# Designing a minibinder against hypoxanthine phosphoribosyltransferase

Hypoxanthine phosphoribosyltransferase is an enzyme of purine salvage. The site considered here spans strands, loops and helical edges, with both hydrophobic and charged side chains.

Target sequence: MLEIGGILLTEEQIQEKVKELAKQVEKEFAGEELYVVGILKGACIFVSDLIRHIDLDVKIDFMSLSSYGMSLESSGVVKIIKDLDMDVEDKNVLIVEDIIDTGLTIDYLKNYLYARKCKKLKICTLLDKPEGRKCDVKADFTGFHLPDEFIIGYGIDCQESYRNLPYIAFVNQDK

The binder has 70 residues, forming two helices joined by a loop, and its starting design is the first lead.

Starting sequence: SELEADERRMEELRDEYVVYLSAQPPDEDDEELSEEEKERMRREFRRYMRMAKETRAQMKAVDERMRRRQ

Folding the sequences together gives this model.
Amino acid sequence: MLEIGGILLTEEQIQEKVKELAKQVEKEFAGEELYVVGILKGACIFVSDLIRHIDLDVKIDFMSLSSYGMSLESSGVVKIIKDLDMDVEDKNVLIVEDIIDTGLTIDYLKNYLYARKCKKLKICTLLDKPEGRKCDVKADFTGFHLPDEFIIGYGIDCQESYRNLPYIAFVNQDK
Amino acid sequence: SELEADERRMEELRDEYVVYLSAQPPDEDDEELSEEEKERMRREFRRYMRMAKETRAQMKAVDERMRRRQ
Repeated sequence: MLEIGGILLTEEQIQEKVKELAKQVEKEFAGEELYVVGILKGACIFVSDLIRHIDLDVKIDFMSLSSYGMSLESSGVVKIIKDLDMDVEDKNVLIVEDIIDTGLTIDYLKNYLYARKCKKLKICTLLDKPEGRKCDVKADFTGFHLPDEFIIGYGIDCQESYRNLPYIAFVNQDK
Repeated sequence: SELEADERRMEELRDEYVVYLSAQPPDEDDEELSEEEKERMRREFRRYMRMAKETRAQMKAVDERMRRRQ
């Protein structure tokens, strides 16, 4: 039923954008220690590429959250599945996402990390789909602003498949 | 060949698409930007998003044509 359509963003286009984003992050935190928090599982590839282009004292950590929003009865409730390993009090924190759609995860994380007394909190996303927003959030660094589109690759899945594609492709559902 | 032409067209459309998707709206919190500058940037961002949607529709049409030959 689902077919991989054409490539929307090639590996080369993605890597060029990742380097561009890394320079913006580096400038924002120039000369400072940076704690980079990747949001599993979707951001695992992006964060791994991103941090290797940031010439700062980078510490990495990961969080995994549940959405509960897989059905018509979406609650919008976010639950932590894997919490931070490190203490972020008085630290510069960069949250790294693959894509922001509803914004519910980011909204939750901002409140969570501010409650943990981080010094400075910024949000980086490779992709942004603002038409899907359910709350008032924005990223500080955005790679691509994407129209409403079903995509896969570069960490983004369809039923856990396709995360390993080195590019981003659209999915054909009309046939 | 027709397949080679479609492949070249898809590459062209992809190159246009990435440009449009890279557009950034103004930082609404930037105190160094005048409201006039922010509105100009908003208009340009909206224009690029329209171009992205049009380009995507063309990519879909080309992709469908290529698949029907197979």

All structures and binding effects here come from computation, not experiment.

## The second helix and the loop

What does K53A+D63R+E64Y do? The binder's Lys53 pairs with target Glu131 and touches Pro147, its Asp63 meets target Phe170, and its Glu64 has no steady partner.

Prediction: Affinity is about unchanged. Ala53 and Tyr64 make no lasting contact, while Arg63 reaches the target's Ile4 backbone and Gly5. Gains and losses may cancel.

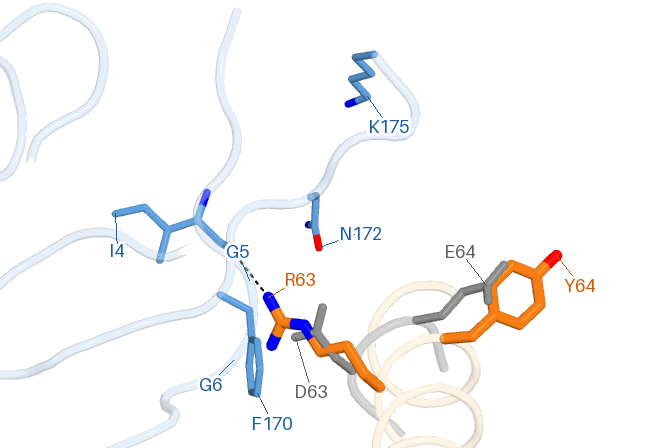
D63R+E64Y near target Ile4, Gly5 and Phe170, with old side chains gray, new ones orange and target residues blue. In every panel, a dashed line is a polar contact in that particular model; the text goes by what most predictions agree on, which may be fewer bonds.

How does Q24R fare, given that the binder's Gln24 hydrogen-bonds to the target's Thr142 backbone?

Prediction: The design ranks worse. Arg24 bonds to the backbone of target Thr142 and Gly143, but sits near target Lys17, which probably repels it.

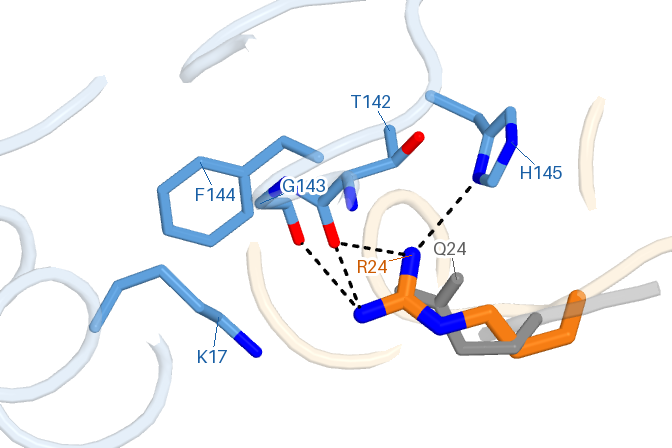
Q24R beside target Lys17, Thr142 and Gly143.

## The first helix and its partners

The binder's Arg14 lies against target Ile7 and Leu8. What follows from R14W?

Prediction: Computed affinity falls. Trp14 bonds to their backbone and touches target Thr10 and Gln13, but binder Val18 loses target Gln13 and Phe144. The rigid ring may unseat the helix.

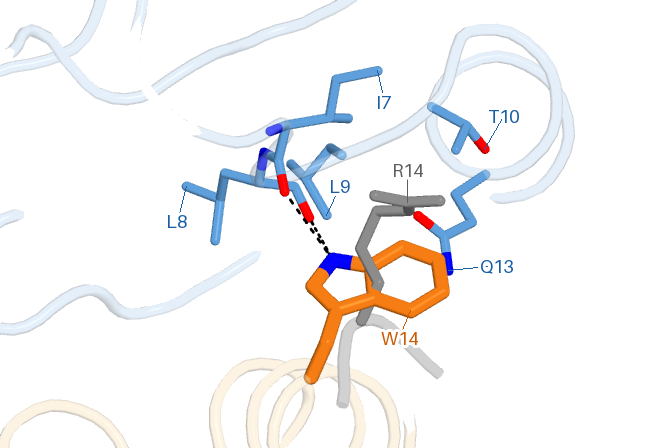
R14W with target Ile7, Leu8, Thr10 and Gln13.

What about R14N+D15N+S22F? Besides Arg14, this replaces the binder's Asp15, which grazes target Gln13, and its Ser22, which hydrogen-bonds to target Lys17.

Prediction: Binding is predicted to be far weaker, and no reliable complex emerges. Asparagine lacks arginine's reach and phenylalanine lacks serine's hydroxyl, but the effects cannot be separated.

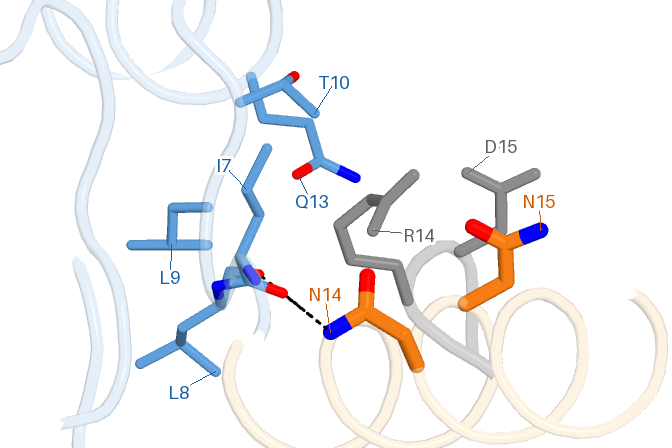
R14N+D15N near target Ile7, Leu8 and Gln13.

The binder's Tyr17 rests against target Leu8. How does Y17D compare?

Prediction: It ranks far worse, with no dependable placement. A short, charged side chain is probably costly beside this hydrophobic surface.

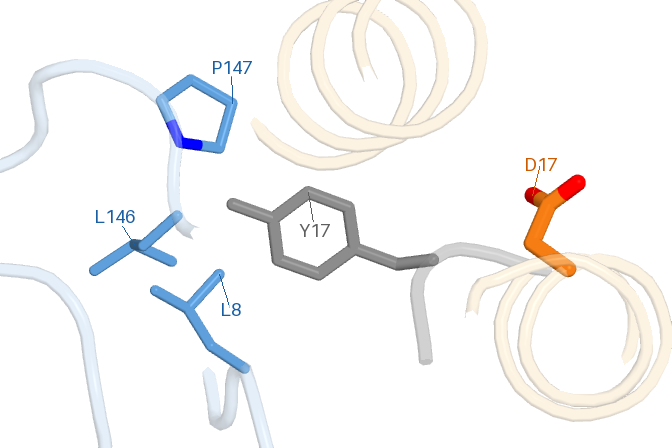
Y17D laid onto the earlier design's pose, near target Leu8, Leu146 and Pro147.

What does L21Q+E28K+R67L do? Binder Leu21 nestles against target Phe144 and Leu146 and shares a backbone hydrogen bond with His145. Binder Glu28 brushes target Lys138, and binder Arg67 engages target Glu3 and the Ile4 backbone.

Prediction: The combination is computed to be strongly unfavorable, leaving the binding mode uncertain. Lost hydrophobic packing, charge repulsion and a lost salt bridge could all contribute.

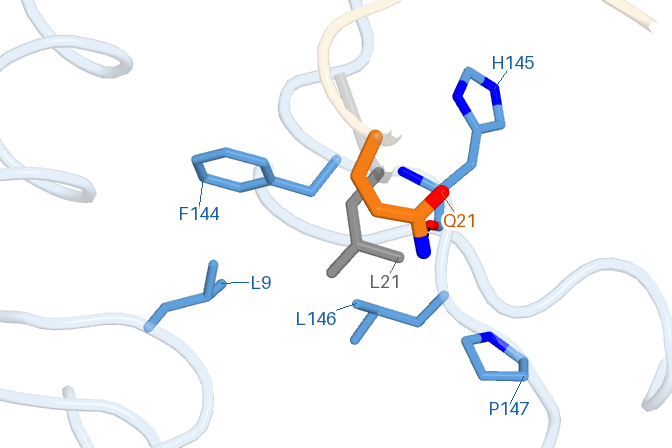
L21Q among target Phe144, His145 and Leu146.

How does R14V+S22V+R67N fare? These binder residues contact the target's Ile7 and Leu8, its Lys17, and its Glu3 and Ile4, respectively.

Prediction: Computed affinity drops sharply, and the binder finds no convincing position. Shortening both arginines and removing the hydroxyl may strip away too many contacts.

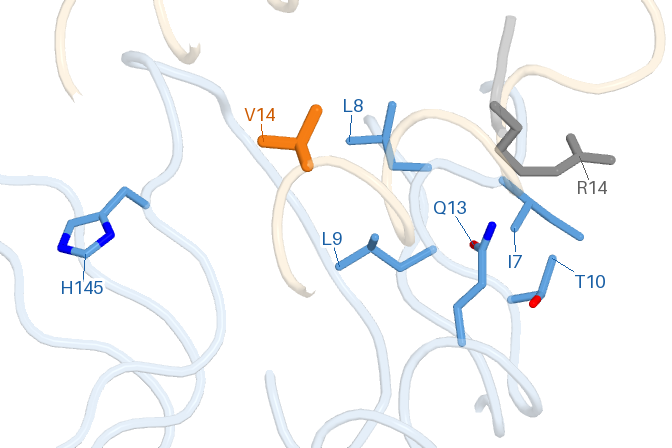
R14V laid onto the earlier design's pose, near target Ile7 and Leu8.

What about Y17L+V18L+D29Q? Binder Tyr17 touches target Leu8, binder Val18 meets target Leu9, Gln13 and Phe144, and binder Asp29 pairs with target Lys138.

Prediction: The design is expected to bind more weakly. Leu17 touches target Leu8 and Phe170, but Leu18 misses target Leu9 and neutral Gln29 gives up the salt bridge. Any of these edits could be responsible.

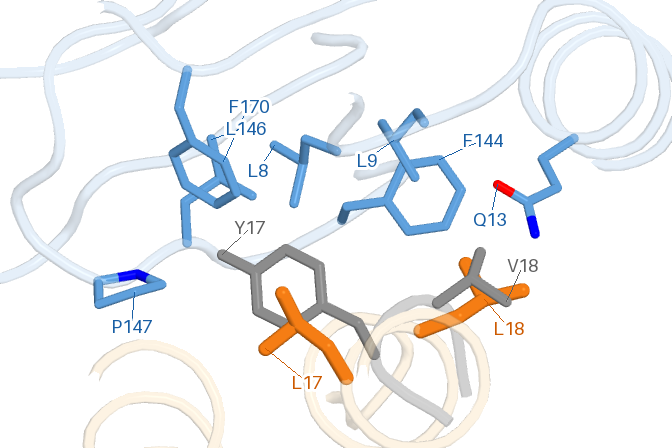
Y17L+V18L near target Leu8, Leu9, Phe144 and Phe170.

## Around target Phe144 and His145

What happens when L21F enlarges the binder residue lying against target Phe144 and Leu146?

Prediction: Modelled affinity falls steeply. Phe21 keeps the old contacts and adds target Leu8 and Leu9, while binder Val18 loses target Leu9 and Phe144. The ring may crowd a space better fitted to leucine.

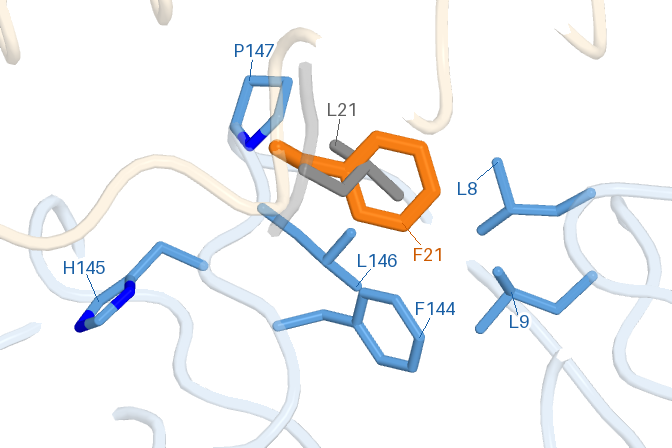
L21F among target Leu8, Leu9, Phe144 and Leu146.

The binder's Phe45 leans on target His145. What does F45Q do?

Prediction: The ranking hardly moves. Gln45 only skims the histidine, suggesting that the aromatic contact is dispensable here.

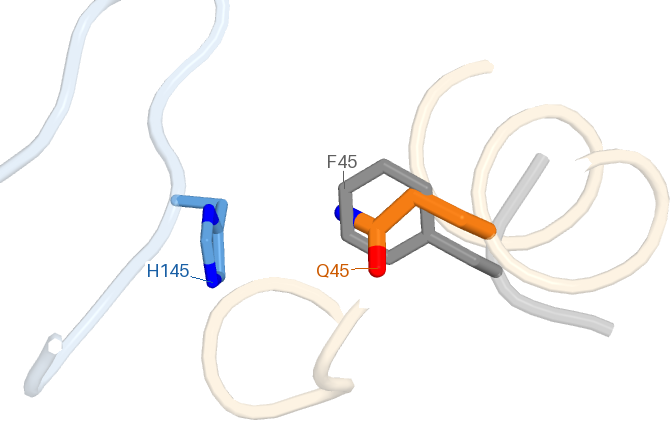
F45Q beside target His145.

How does L21Q fare alone, replacing the binder's leucine at target Phe144 and Leu146?

Prediction: It ranks far worse, with no trustworthy bound structure. A polar amide probably suits this hydrophobic patch poorly, and this edit could by itself account for the result of L21Q+E28K+R67L.

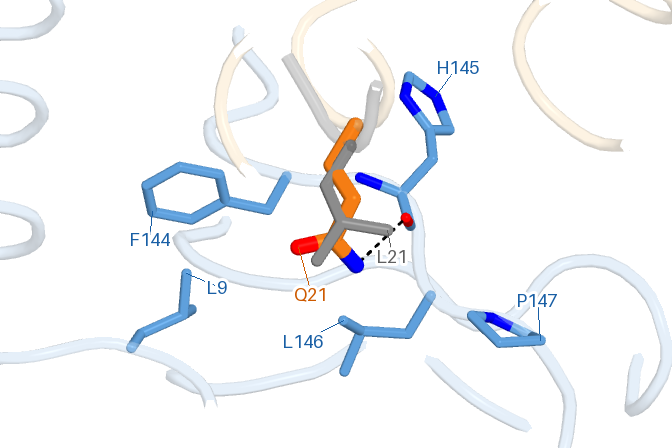
L21Q near target Leu9, Phe144 and Leu146.

The binder's Ser22 hydrogen-bonds to target Lys17. What follows from S22N?

Prediction: Computed affinity rises, and this design becomes the current lead. Asn22 keeps the bond and also touches target Phe144, while binder Gln24 gains a bond to the target's Gly143 backbone. The longer polar side chain seems to fit better in this setting.

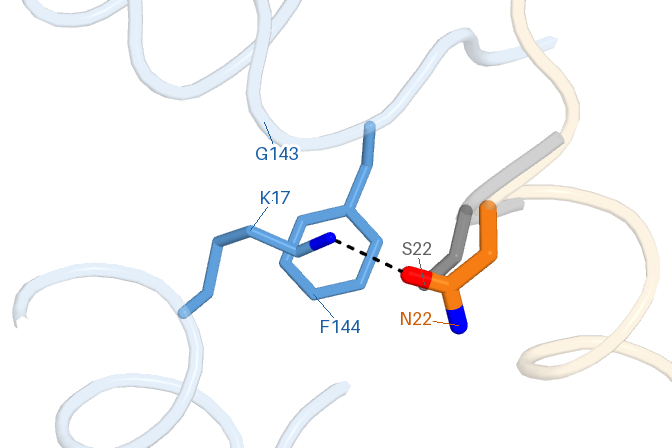
S22N with target Lys17, Gly143 and Phe144.

## Both helices, from target Leu8 to Glu149

What does R56I do to the current lead, where binder Arg56 forms a salt bridge with target Glu149 and touches Phe170?

Prediction: The edit is computed to be unfavorable. Ile56 contacts target Leu8 and Glu149 without the charge pairing, and binder Tyr17 loses target Pro147 and Phe170. Isoleucine may fit awkwardly alongside the tyrosine.

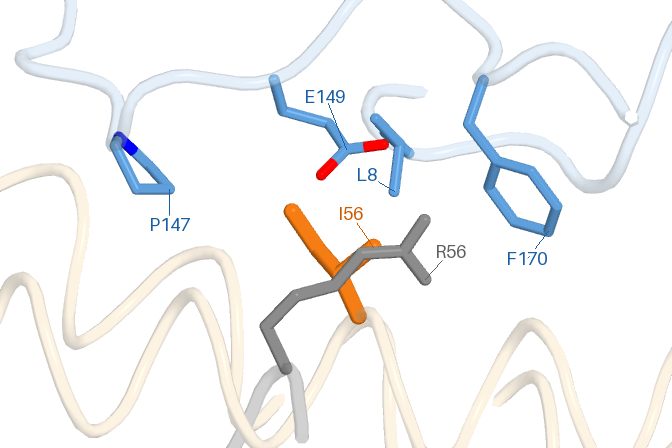
R56I near target Leu8, Glu149 and Phe170.

How does V18I+L21S+Q24L compare? Binder Val18 now touches target Leu9 and Gln13, binder Leu21 covers target Leu8, Phe144 and Leu146, and binder Gln24 bonds to the backbone of target Thr142 and Gly143.

Prediction: Binding is expected to be much weaker. Ile18 reaches target Phe144, but Ser21 loses it, along with the backbone bond to His145, and Leu24 gives up its hydrogen bonds. Losing Leu21 is a plausible cause, though not isolated here.

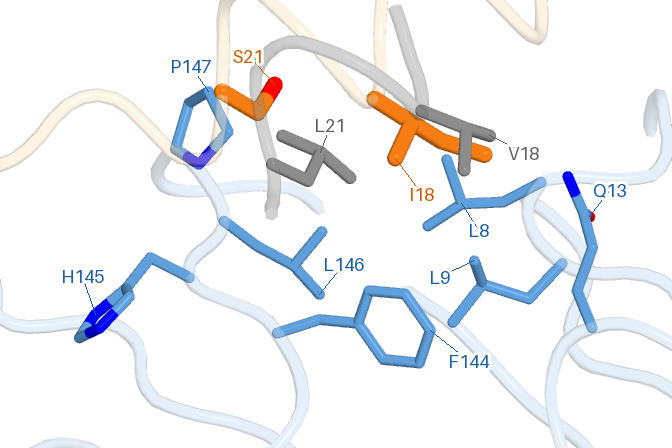
V18I+L21S near target Leu9, Phe144 and Leu146.

In the current lead, binder Tyr17 spans target Leu8, Pro147 and Phe170. What does Y17L do alone?

Prediction: The design ranks worse. Leu17 retains only target Leu8, and binder Ala52 and Lys53 lose target Pro147. The smaller side chain may leave a gap that its neighbors do not fill.

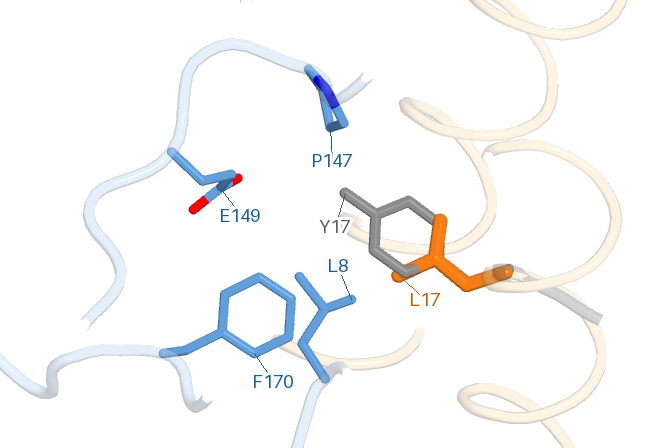
Y17L with target Leu8, Pro147 and Phe170.

What about V18L+Q24Y+K53R? Binder Val18 meets target Leu9 and Gln13, binder Gln24 bonds to target Thr142 and Gly143, and binder Lys53 engages target Glu131 and Pro147.

Prediction: Modelled affinity falls a long way. Leu18 loses target Gln13, Tyr24 trades target Gly143 for His145, and Arg53 preserves the lysine's contacts. These modest shifts do not explain so large a drop.

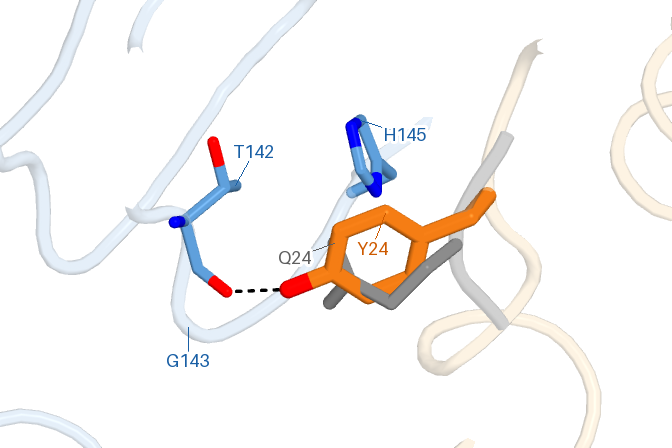
Q24Y beside target Thr142, Gly143 and His145.

How does Y17L+R56I+A57E fare? Binder Tyr17 touches target Leu8, Pro147 and Phe170, binder Arg56 contacts target Glu149 and Phe170, and binder Ala57 has no steady partner.

Prediction: The design is predicted to bind more tightly and becomes the current lead. Leu17 and Ile56 both meet target Leu8, and Ile56 also touches target Pro147 and Glu149. Y17L and R56I each ranked worse alone, so they may fit only as a pair. Glu57 sits near the like-charged target Glu149, but it is never tested alone and may contribute too.

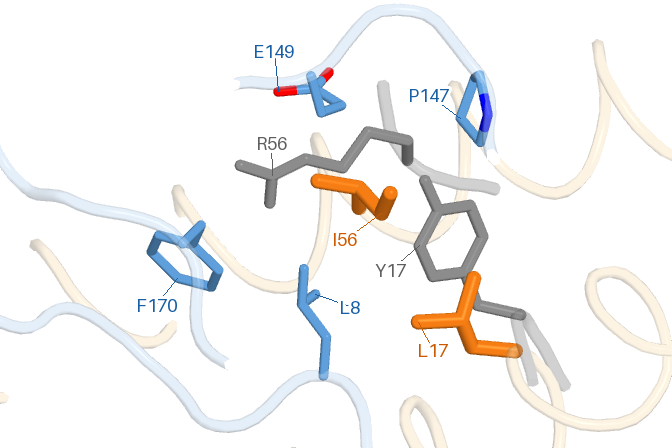
Y17L+R56I near target Leu8, Pro147 and Glu149.

What does the reversal N22S do, with binder Asn22 bonded to target Lys17 and touching Phe144?

Prediction: The design ranks about the same, and the current lead keeps Asn22. Ser22 only grazes those residues, while binder Gln24 regains its bond to target Thr142, perhaps compensating. Asparagine's advantage appears to depend on the surrounding sequence.

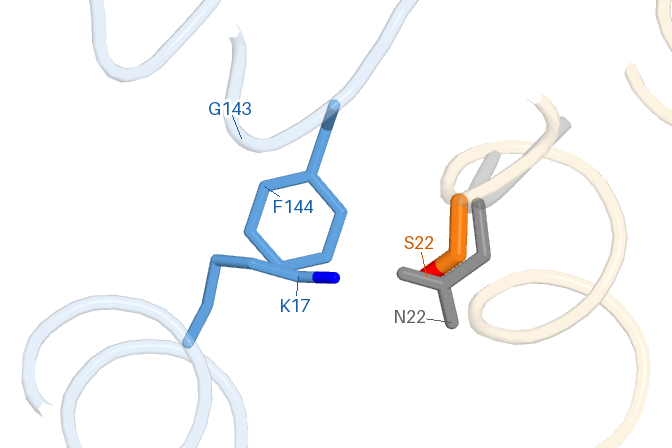
N22S near target Lys17, Gly143 and Phe144.

## What the target asks of a binder

The best design carries Y17L+S22N+R56I+A57E. It ranks far better than the start, and its interface is predicted with confidence.

Final sequence: SELEADERRMEELRDELVVYLNAQPPDEDDEELSEEEKERMRREFRRYMRMAKETIEQMKAVDERMRRRQ

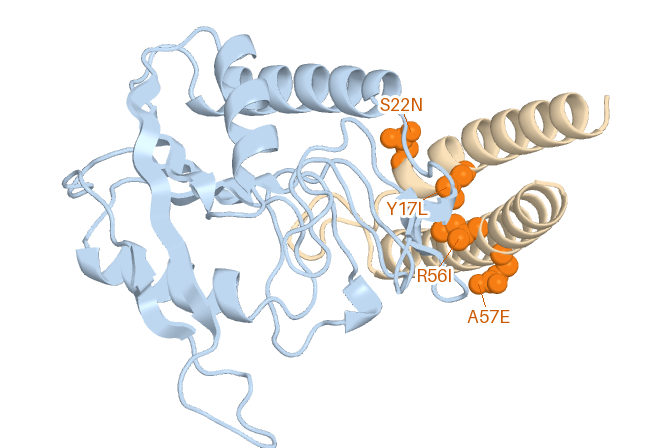
The final complex, with the target pale blue, the binder pale orange and side chains that differ from the start as orange spheres.

The predictions favor leucine at binder position 21, against target Leu9, Phe144 and Leu146, with its backbone bonded to His145. Both a larger ring and a polar amide fare far worse there. Target Leu8 and Pro147 suit hydrophobic partners, best supplied here by binder Leu17 and Ile56 introduced together, in the company of Glu57.

Around this core, the predictions favor keeping the binder's long Arg14 along target Ile7 and Leu8, its compact Val18, and a small polar residue at position 22 facing target Lys17. The best design also pairs binder Asp27 and Asp29 with target Lys138, and binder Lys53 and Lys60 with target Glu149, though these pairs are not tested individually. Binder position 45 appears more tolerant.

The computed results argue against aspartate at binder position 17, tryptophan at 14, and arginine at 24, close to the target's Lys17. They also warn against judging an edit by added contacts alone, since its effect depends on how its neighbors fit.